# A Helical Minibinder Against an SRPBCC Family Protein

The surface covered by the binder lay on an SRPBCC family protein from a Chloroflexota bacterium. It comprised a helical stretch, largely aliphatic at one end and polar and basic at the other, and a neighbouring serine–glycine turn flanked by methionines.

Target sequence: MAKLEKSIHIEAPVEKVSAFLTEPANWPTIWPSMLECQGTEKAPDGSYYTGVHWVYKMSGMRFEGDSDTIEYVPNQRIATKSRSGIENTVVWTFEPEESGTRATFSVEYVVPVPVLGKLAANAIVKSNEREMDVVLENLKKAMES

The binder was a 64-residue miniprotein that met this surface with two helices.

Starting sequence: VPNPTIRQLENAVFFLRELIAEDVAYVDGSGEPLPDEREMIRRLRGLRRRLKARLARKRRRAAQ

The predicted pose of the binder on its target:
Amino acid sequence: MAKLEKSIHIEAPVEKVSAFLTEPANWPTIWPSMLECQGTEKAPDGSYYTGVHWVYKMSGMRFEGDSDTIEYVPNQRIATKSRSGIENTVVWTFEPEESGTRATFSVEYVVPVPVLGKLAANAIVKSNEREMDVVLENLKKAMES
Amino acid sequence: VPNPTIRQLENAVFFLRELIAEDVAYVDGSGEPLPDEREMIRRLRGLRRRLKARLARKRRRAAQ
Repeated sequence: MAKLEKSIHIEAPVEKVSAFLTEPANWPTIWPSMLECQGTEKAPDGSYYTGVHWVYKMSGMRFEGDSDTIEYVPNQRIATKSRSGIENTVVWTFEPEESGTRATFSVEYVVPVPVLGKLAANAIVKSNEREMDVVLENLKKAMES
Repeated sequence: VPNPTIRQLENAVFFLRELIAEDVAYVDGSGEPLPDEREMIRRLRGLRRRLKARLARKRRRAAQ
């Protein structure tokens, strides 16, 4: 099980950043390895999706699955946990910081190629860590534009 | 994984090829690659070579 967490300062209101990430279809626009992402079920009040379908590319291999939104706190926290596909948990948190937002991006997952062992798993984790920086920079650019 | 299948070995070898290519591209594009980055690539190539040899042996046994 790999666990990664990174944060970035975004010069935009928490409400804007949170609203962007509350829409699953926006995730592929900032997250290059996420080829598709869309909501599959809505909460009764329509404020967020309770189910999400995703397509993800890891080292040339495509993985497809569904996740449940396990936690939603308006403008503070969005957490999803896989129901199928790659075992994963994704957490976004948002806090006011200076005149903008501190956005934190956390992922926890099982590398889906078990024969590879620790050496390859560590290299995959490092590659994914680099991509998390790209995701956060893309989010920052989208929010500040 | 004890006694991996031919398919599991094939997937692992393919995945390593792609991972190595991604890491080589990153190192070539970074401008100042760190020594441990090159060492990681060398070790991944060794692992891939060993898994390819294991796959070849398993394929030969299956053909007997």

All structures and effects on binding described here were computed rather than measured.

## The basic edge and the aliphatic patch

Owing to the mutation of binder Asp23 to Gln, the complex was predicted to strengthen. On the binder's first helix, the aspartate had formed a salt bridge with target Arg130, whereas glutamine hydrogen-bonded to both Arg130 and Ser127. The longer, neutral amide may have spanned these polar groups more comfortably. Binder Leu19 also gained contact with target Ala120, and binder Met40 with target Lys126. This mutant became the best design so far.

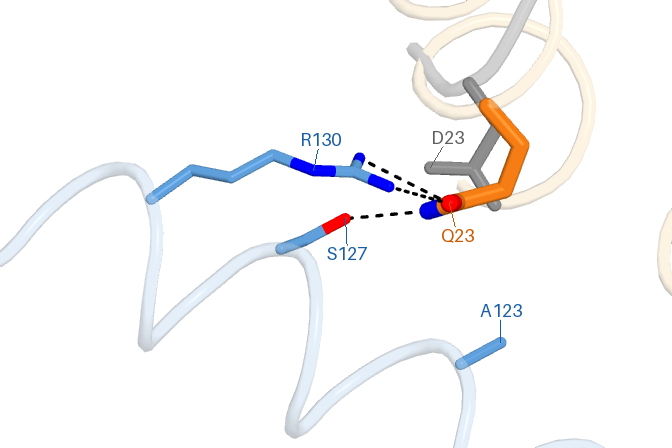
Binder Asp23 to Gln, with the old side chain in gray, the new one in orange and target Ala123, Ser127 and Arg130 in blue. In every panel, a dashed line is a polar contact in that particular model; the text follows the consensus of the predictions, so the two can differ.

If tested, a mutant changing binder Leu44 to Phe was expected to fall far behind the best design so far. From the second helix, the leucine had rested against target Leu119, Ala120 and Ala123. The mutant could not be placed reliably on the target, so crowding by the larger ring was only a plausible explanation.

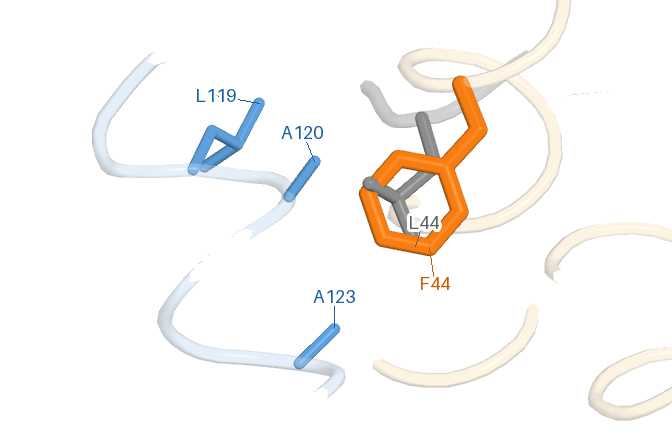
Binder Leu44 to Phe, with target Leu119, Ala120 and Ala123.

When binder Leu9 to Trp and Tyr26 to Leu were jointly compared with the best design so far, the predicted advantage stayed with the existing design. Leu9 had only grazed target Val115, while Tyr26 had lain against target Arg130. No dependable model of the complex emerged, and the cost of added bulk could not be separated from that of losing a ring beside arginine.

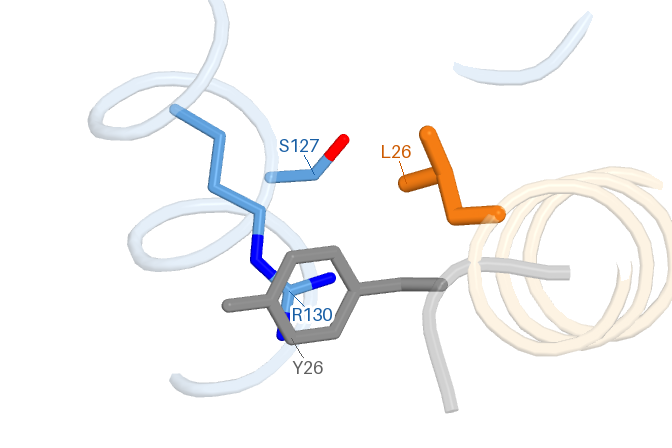
Binder Tyr26 to Leu, with target Ser127 and Arg130.

With binder Arg43 changed to Gln, the modelled complex held about as well as before. Either side chain leaned on target Leu119 from the second helix, suggesting that this contact needed methylene groups more than charge. Binder Phe14 lost touch with target Gly60, and the mutation was not kept.

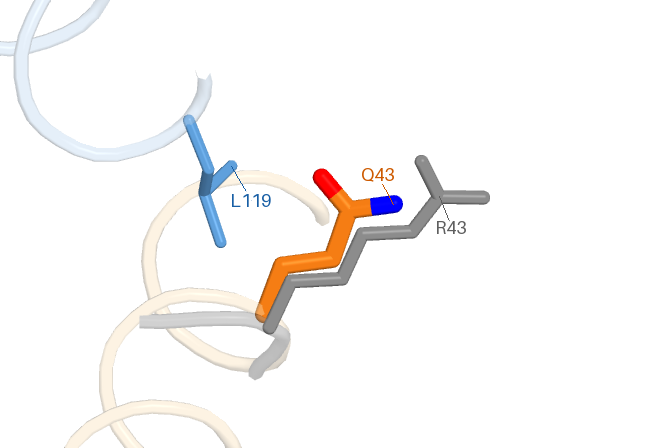
Binder Arg43 to Gln, with target Leu119.

In a test, binder Glu37 to Asp would be expected to finish level with the best design so far. The glutamate, on the second helix, had made no lasting contact. Aspartate formed a salt bridge with target Lys126, but binder Met40 parted from that lysine, perhaps cancelling the gain. Glu37 was retained.

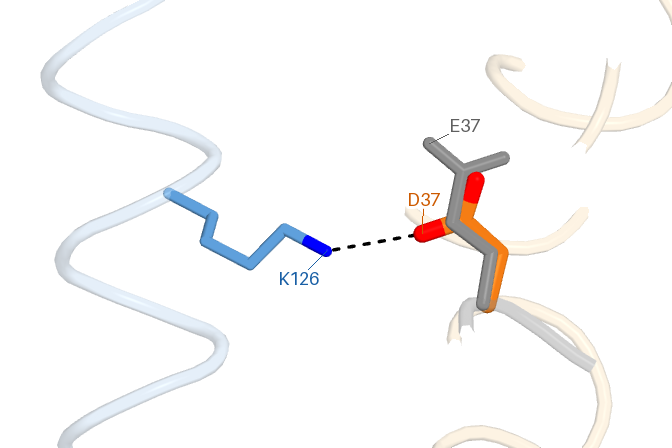
Binder Glu37 to Asp, with target Lys126.

## The middle of the helical face

Binder Leu19 to Ile together with Leu44 to Ile conceded the predicted advantage to the best design so far. Of target Ala120, Ala123 and Ile124, position 19 kept only Ile124, while position 44 kept target Leu119 but also left the alanines. Binder Asn11, Phe14 and Met40 lost contacts too. Branching close to the backbone may have kept the isoleucines from fitting over the alanines, although neither mutation was examined alone.

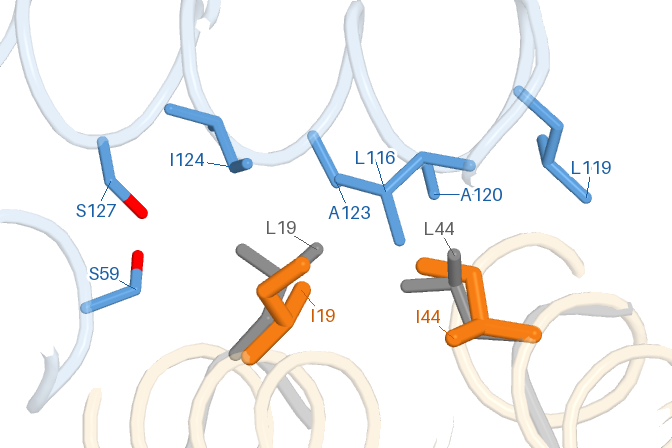
Binder Leu19 to Ile and Leu44 to Ile, with target residues including Leu119, Ala120, Ala123 and Ile124.

As a result of binder Leu16 to Ser and Arg43 to Trp, the complex was predicted to weaken greatly. The original residues had touched target Leu116 and Leu119, respectively. Loss of a nonpolar contact, intrusion of a bulky indole, or both could have been responsible, but the mutant's placement was too uncertain to tell.

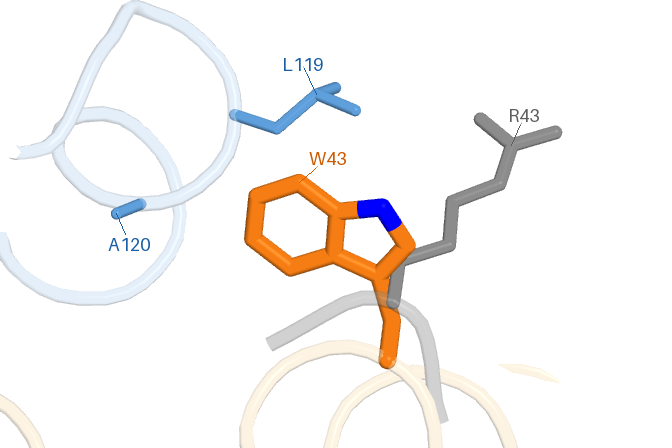
Binder Arg43 to Trp, with target Leu119 and Ala120.

Put to the test, binder Leu19 to Phe was expected to come out far ahead of the best design so far. The ring kept target Ala123 and Ile124 and exchanged Ala120 for Ser127. Its broad face probably covered this part of the helix more fully, outweighing the contacts lost between binder Phe15 and target Phe63, binder Met40 and target Lys126, and binder Leu44 and target Leu119. Phe19 was carried forward with Gln23.

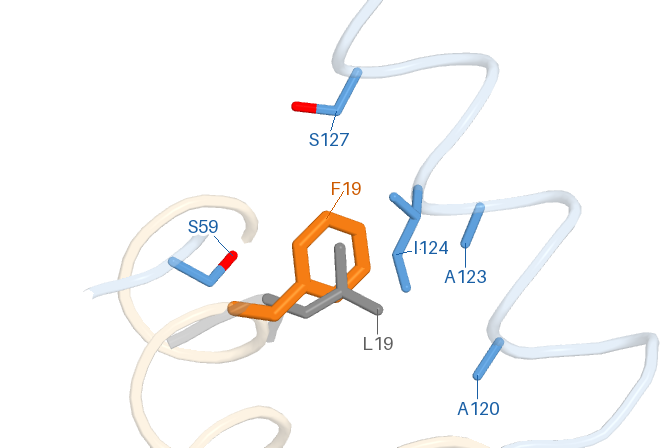
Binder Leu19 to Phe, with target Ser59, Ala120, Ala123, Ile124 and Ser127.

## The turn between the methionines

Between binder Phe15 to Asn and the best design so far, predicted binding favored the latter. From the first helix, the ring had bridged target Met58, Ser59 and Met61 on one side and Val113, Leu116 and Ile124 on the other. Asparagine reached only Met61, and binder Asn11 and Phe14 lost their hold nearby. New contacts by binder Phe19, Glu37 and Leu44 did not compensate, presumably because a small amide covered so much nonpolar surface poorly.

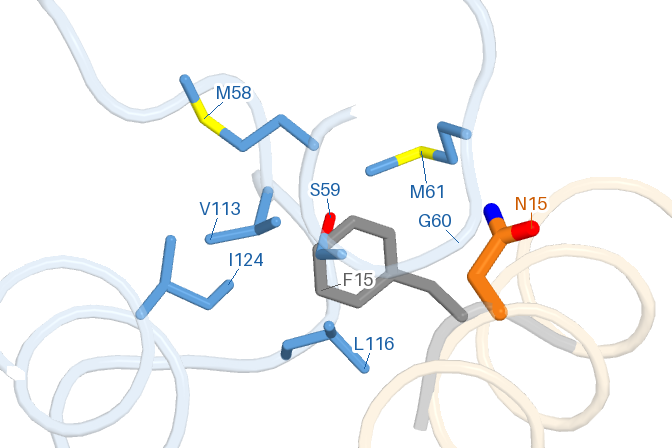
Binder Phe15 to Asn, with target residues including Met58, Met61, Val113, Leu116 and Ile124.

After the mutation of binder Phe14 to Met, the computed strength of the complex remained much the same. The ring had lain over target Gly60 and Met61, whereas methionine found no steady partner. Those contacts therefore appeared to contribute little. The mutation was not adopted.

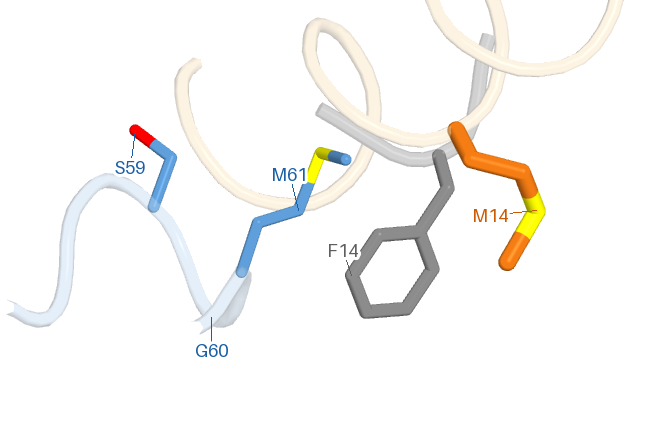
Binder Phe14 to Met, with target Ser59, Gly60 and Met61.

## The N-terminal loop and the paired helices

Were binder Pro4 to Met tested, it would be expected to trail the best design so far by a wide margin. Both residues touched target Val115, but in the mutant binder Val1 left target Pro114 and binder Ala12 left Val115, while binder Phe19 and Leu44 gained contacts. Proline's restricted backbone may have held the N-terminal loop in a shape that methionine could not maintain.

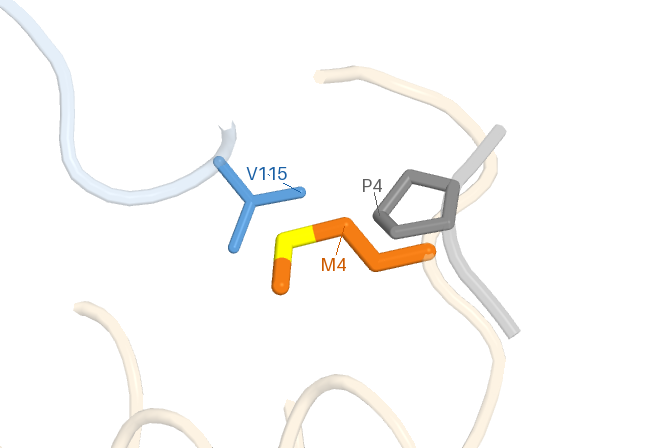
Binder Pro4 to Met, with target Val115.

Setting binder Glu22 to Leu and Leu44 to Ile against the best design so far gave the existing design a large predicted advantage. Leu22 still touched target Ser59 but could not supply the glutamate's hydrogen bond. Where Leu44 had sat against target Ala120, isoleucine only brushed Ala120 and Ala123. Either loss could have mattered.

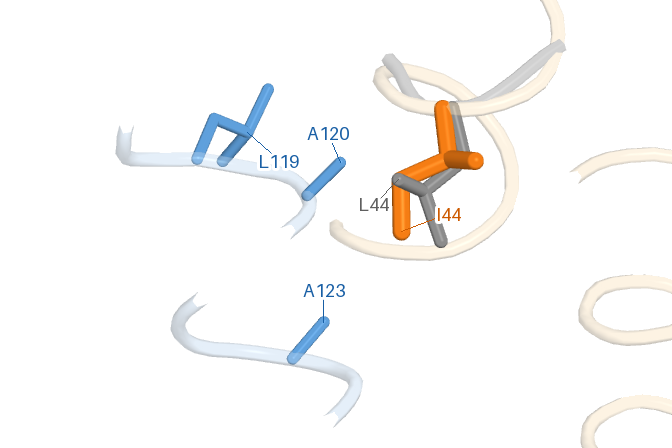
Binder Leu44 to Ile, with target Leu119, Ala120 and Ala123.

Owing to binder Phe14 to Met and Leu44 to Gln, the complex was predicted to become far weaker. No trustworthy structure showed what became of their contacts with the target's turn and Ala120. Since Met14 alone had been tolerated, suspicion fell on Gln44, which put a polar amide at a position facing nonpolar surface.

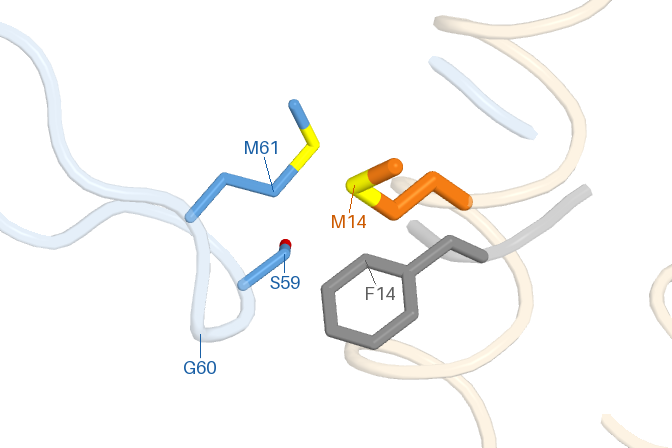
Binder Phe14 to Met in the double mutant, with target Ser59, Gly60 and Met61.

If tested, binder Phe15 to Leu was expected to finish behind the best design so far. Leucine preserved contact with target Ser59, Met61, Val113 and Leu116 but missed Met58 and Ile124. Binder Pro4, Phe14 and Glu18 also lost contacts, while Phe19 and Leu44 gained some. Taken with the asparagine mutant, this suggested that the position needed the ring's reach as well as its hydrophobicity.

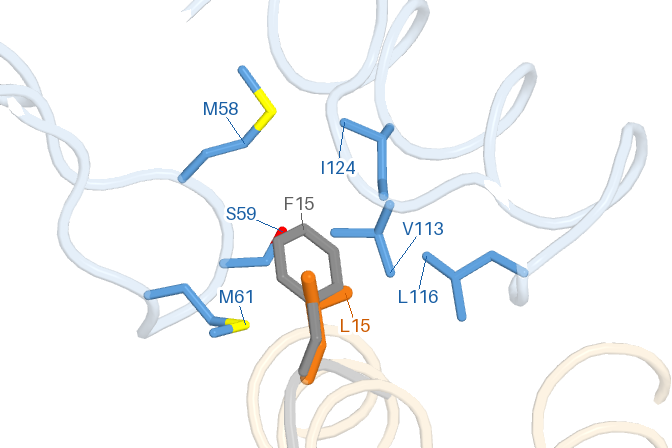
Binder Phe15 to Leu, with target Met58, Ser59, Met61, Val113, Leu116 and Ile124.

When binder Ala12 to Gly and Met40 to Glu were weighed together against the best design so far, the predicted advantage went to the mutant. Alanine had rested on target Val115, whereas glycine merely skimmed Val113, Val115 and Leu116. Glu40 kept the methionine's contact with target Ala123 and added a salt bridge to Lys126. Charge pairing was a plausible source of the gain, but neither mutation was isolated. Both were kept.

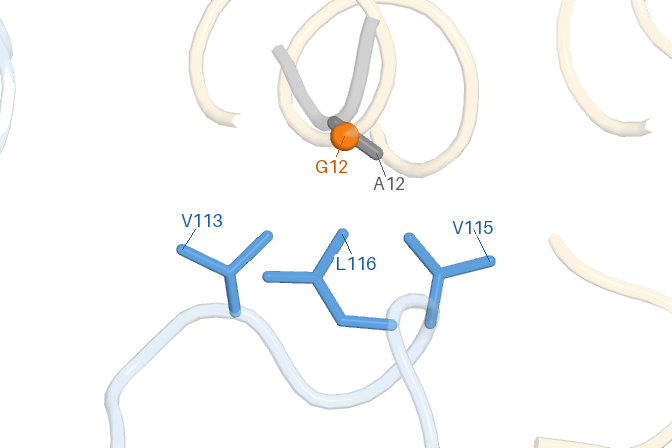
Binder Ala12 to Gly, with target Val113, Val115 and Leu116.

With binder Phe14 changed to Ser, the complex was predicted to remain about as stable as before. Like methionine, serine gave up the contacts with target Gly60 and Met61, again implying that they were dispensable. Phe14 was left in place.

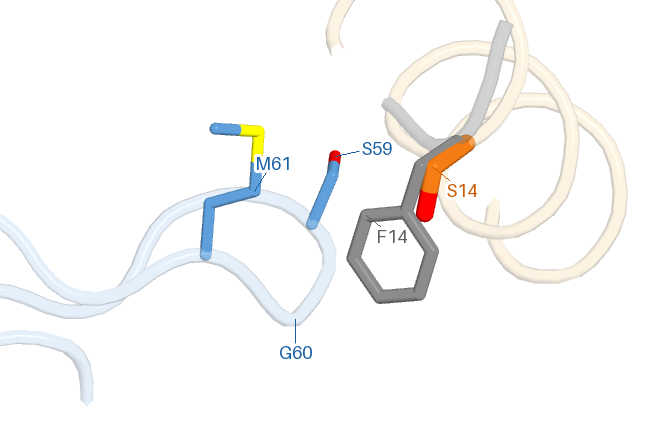
Binder Phe14 to Ser, with target Ser59, Gly60 and Met61.

## The interface as a whole

The best design overall combined Ala12 to Gly, Leu19 to Phe, Asp23 to Gln and Met40 to Glu. It was predicted to bind far better than the starting design, and its interface was modelled with confidence.

Final sequence: VPNPTIRQLENGVFFLREFIAEQVAYVDGSGEPLPDEREEIRRLRGLRRRLKARLARKRRRAAQ

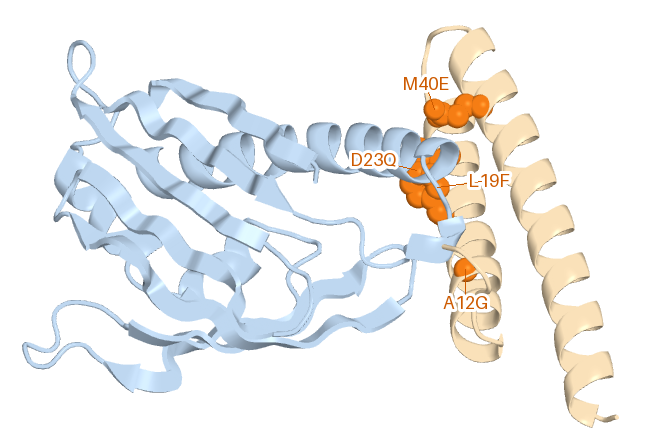
The final complex, with the target in pale blue, the binder in pale orange and the side chains that differ from the start as orange spheres.

The predictions favored a nonpolar core built on binder positions 15, 19 and 44: phenylalanine at 15 to span the target's turn and helical stretch, phenylalanine at 19 over target Ala123 and Ile124, and leucine at 44 against the target's alanines. At the basic edge they favored glutamine at 23, hydrogen-bonded to target Arg130, and glutamate at 40 beside target Lys126, the latter assessed only together with glycine at 12. In the binder's loop they strongly preferred proline to methionine at 4.

Binder positions 14, 37 and 43 tolerated the single substitutions tried. Leu16, Glu22 and Tyr26 were changed only in double mutants that fared worse, so keeping them was the cautious choice. The predictions argued against smaller side chains at 15 and an aromatic ring at 44 and, less directly, against a polar residue at 44 or isoleucine at 19 and 44.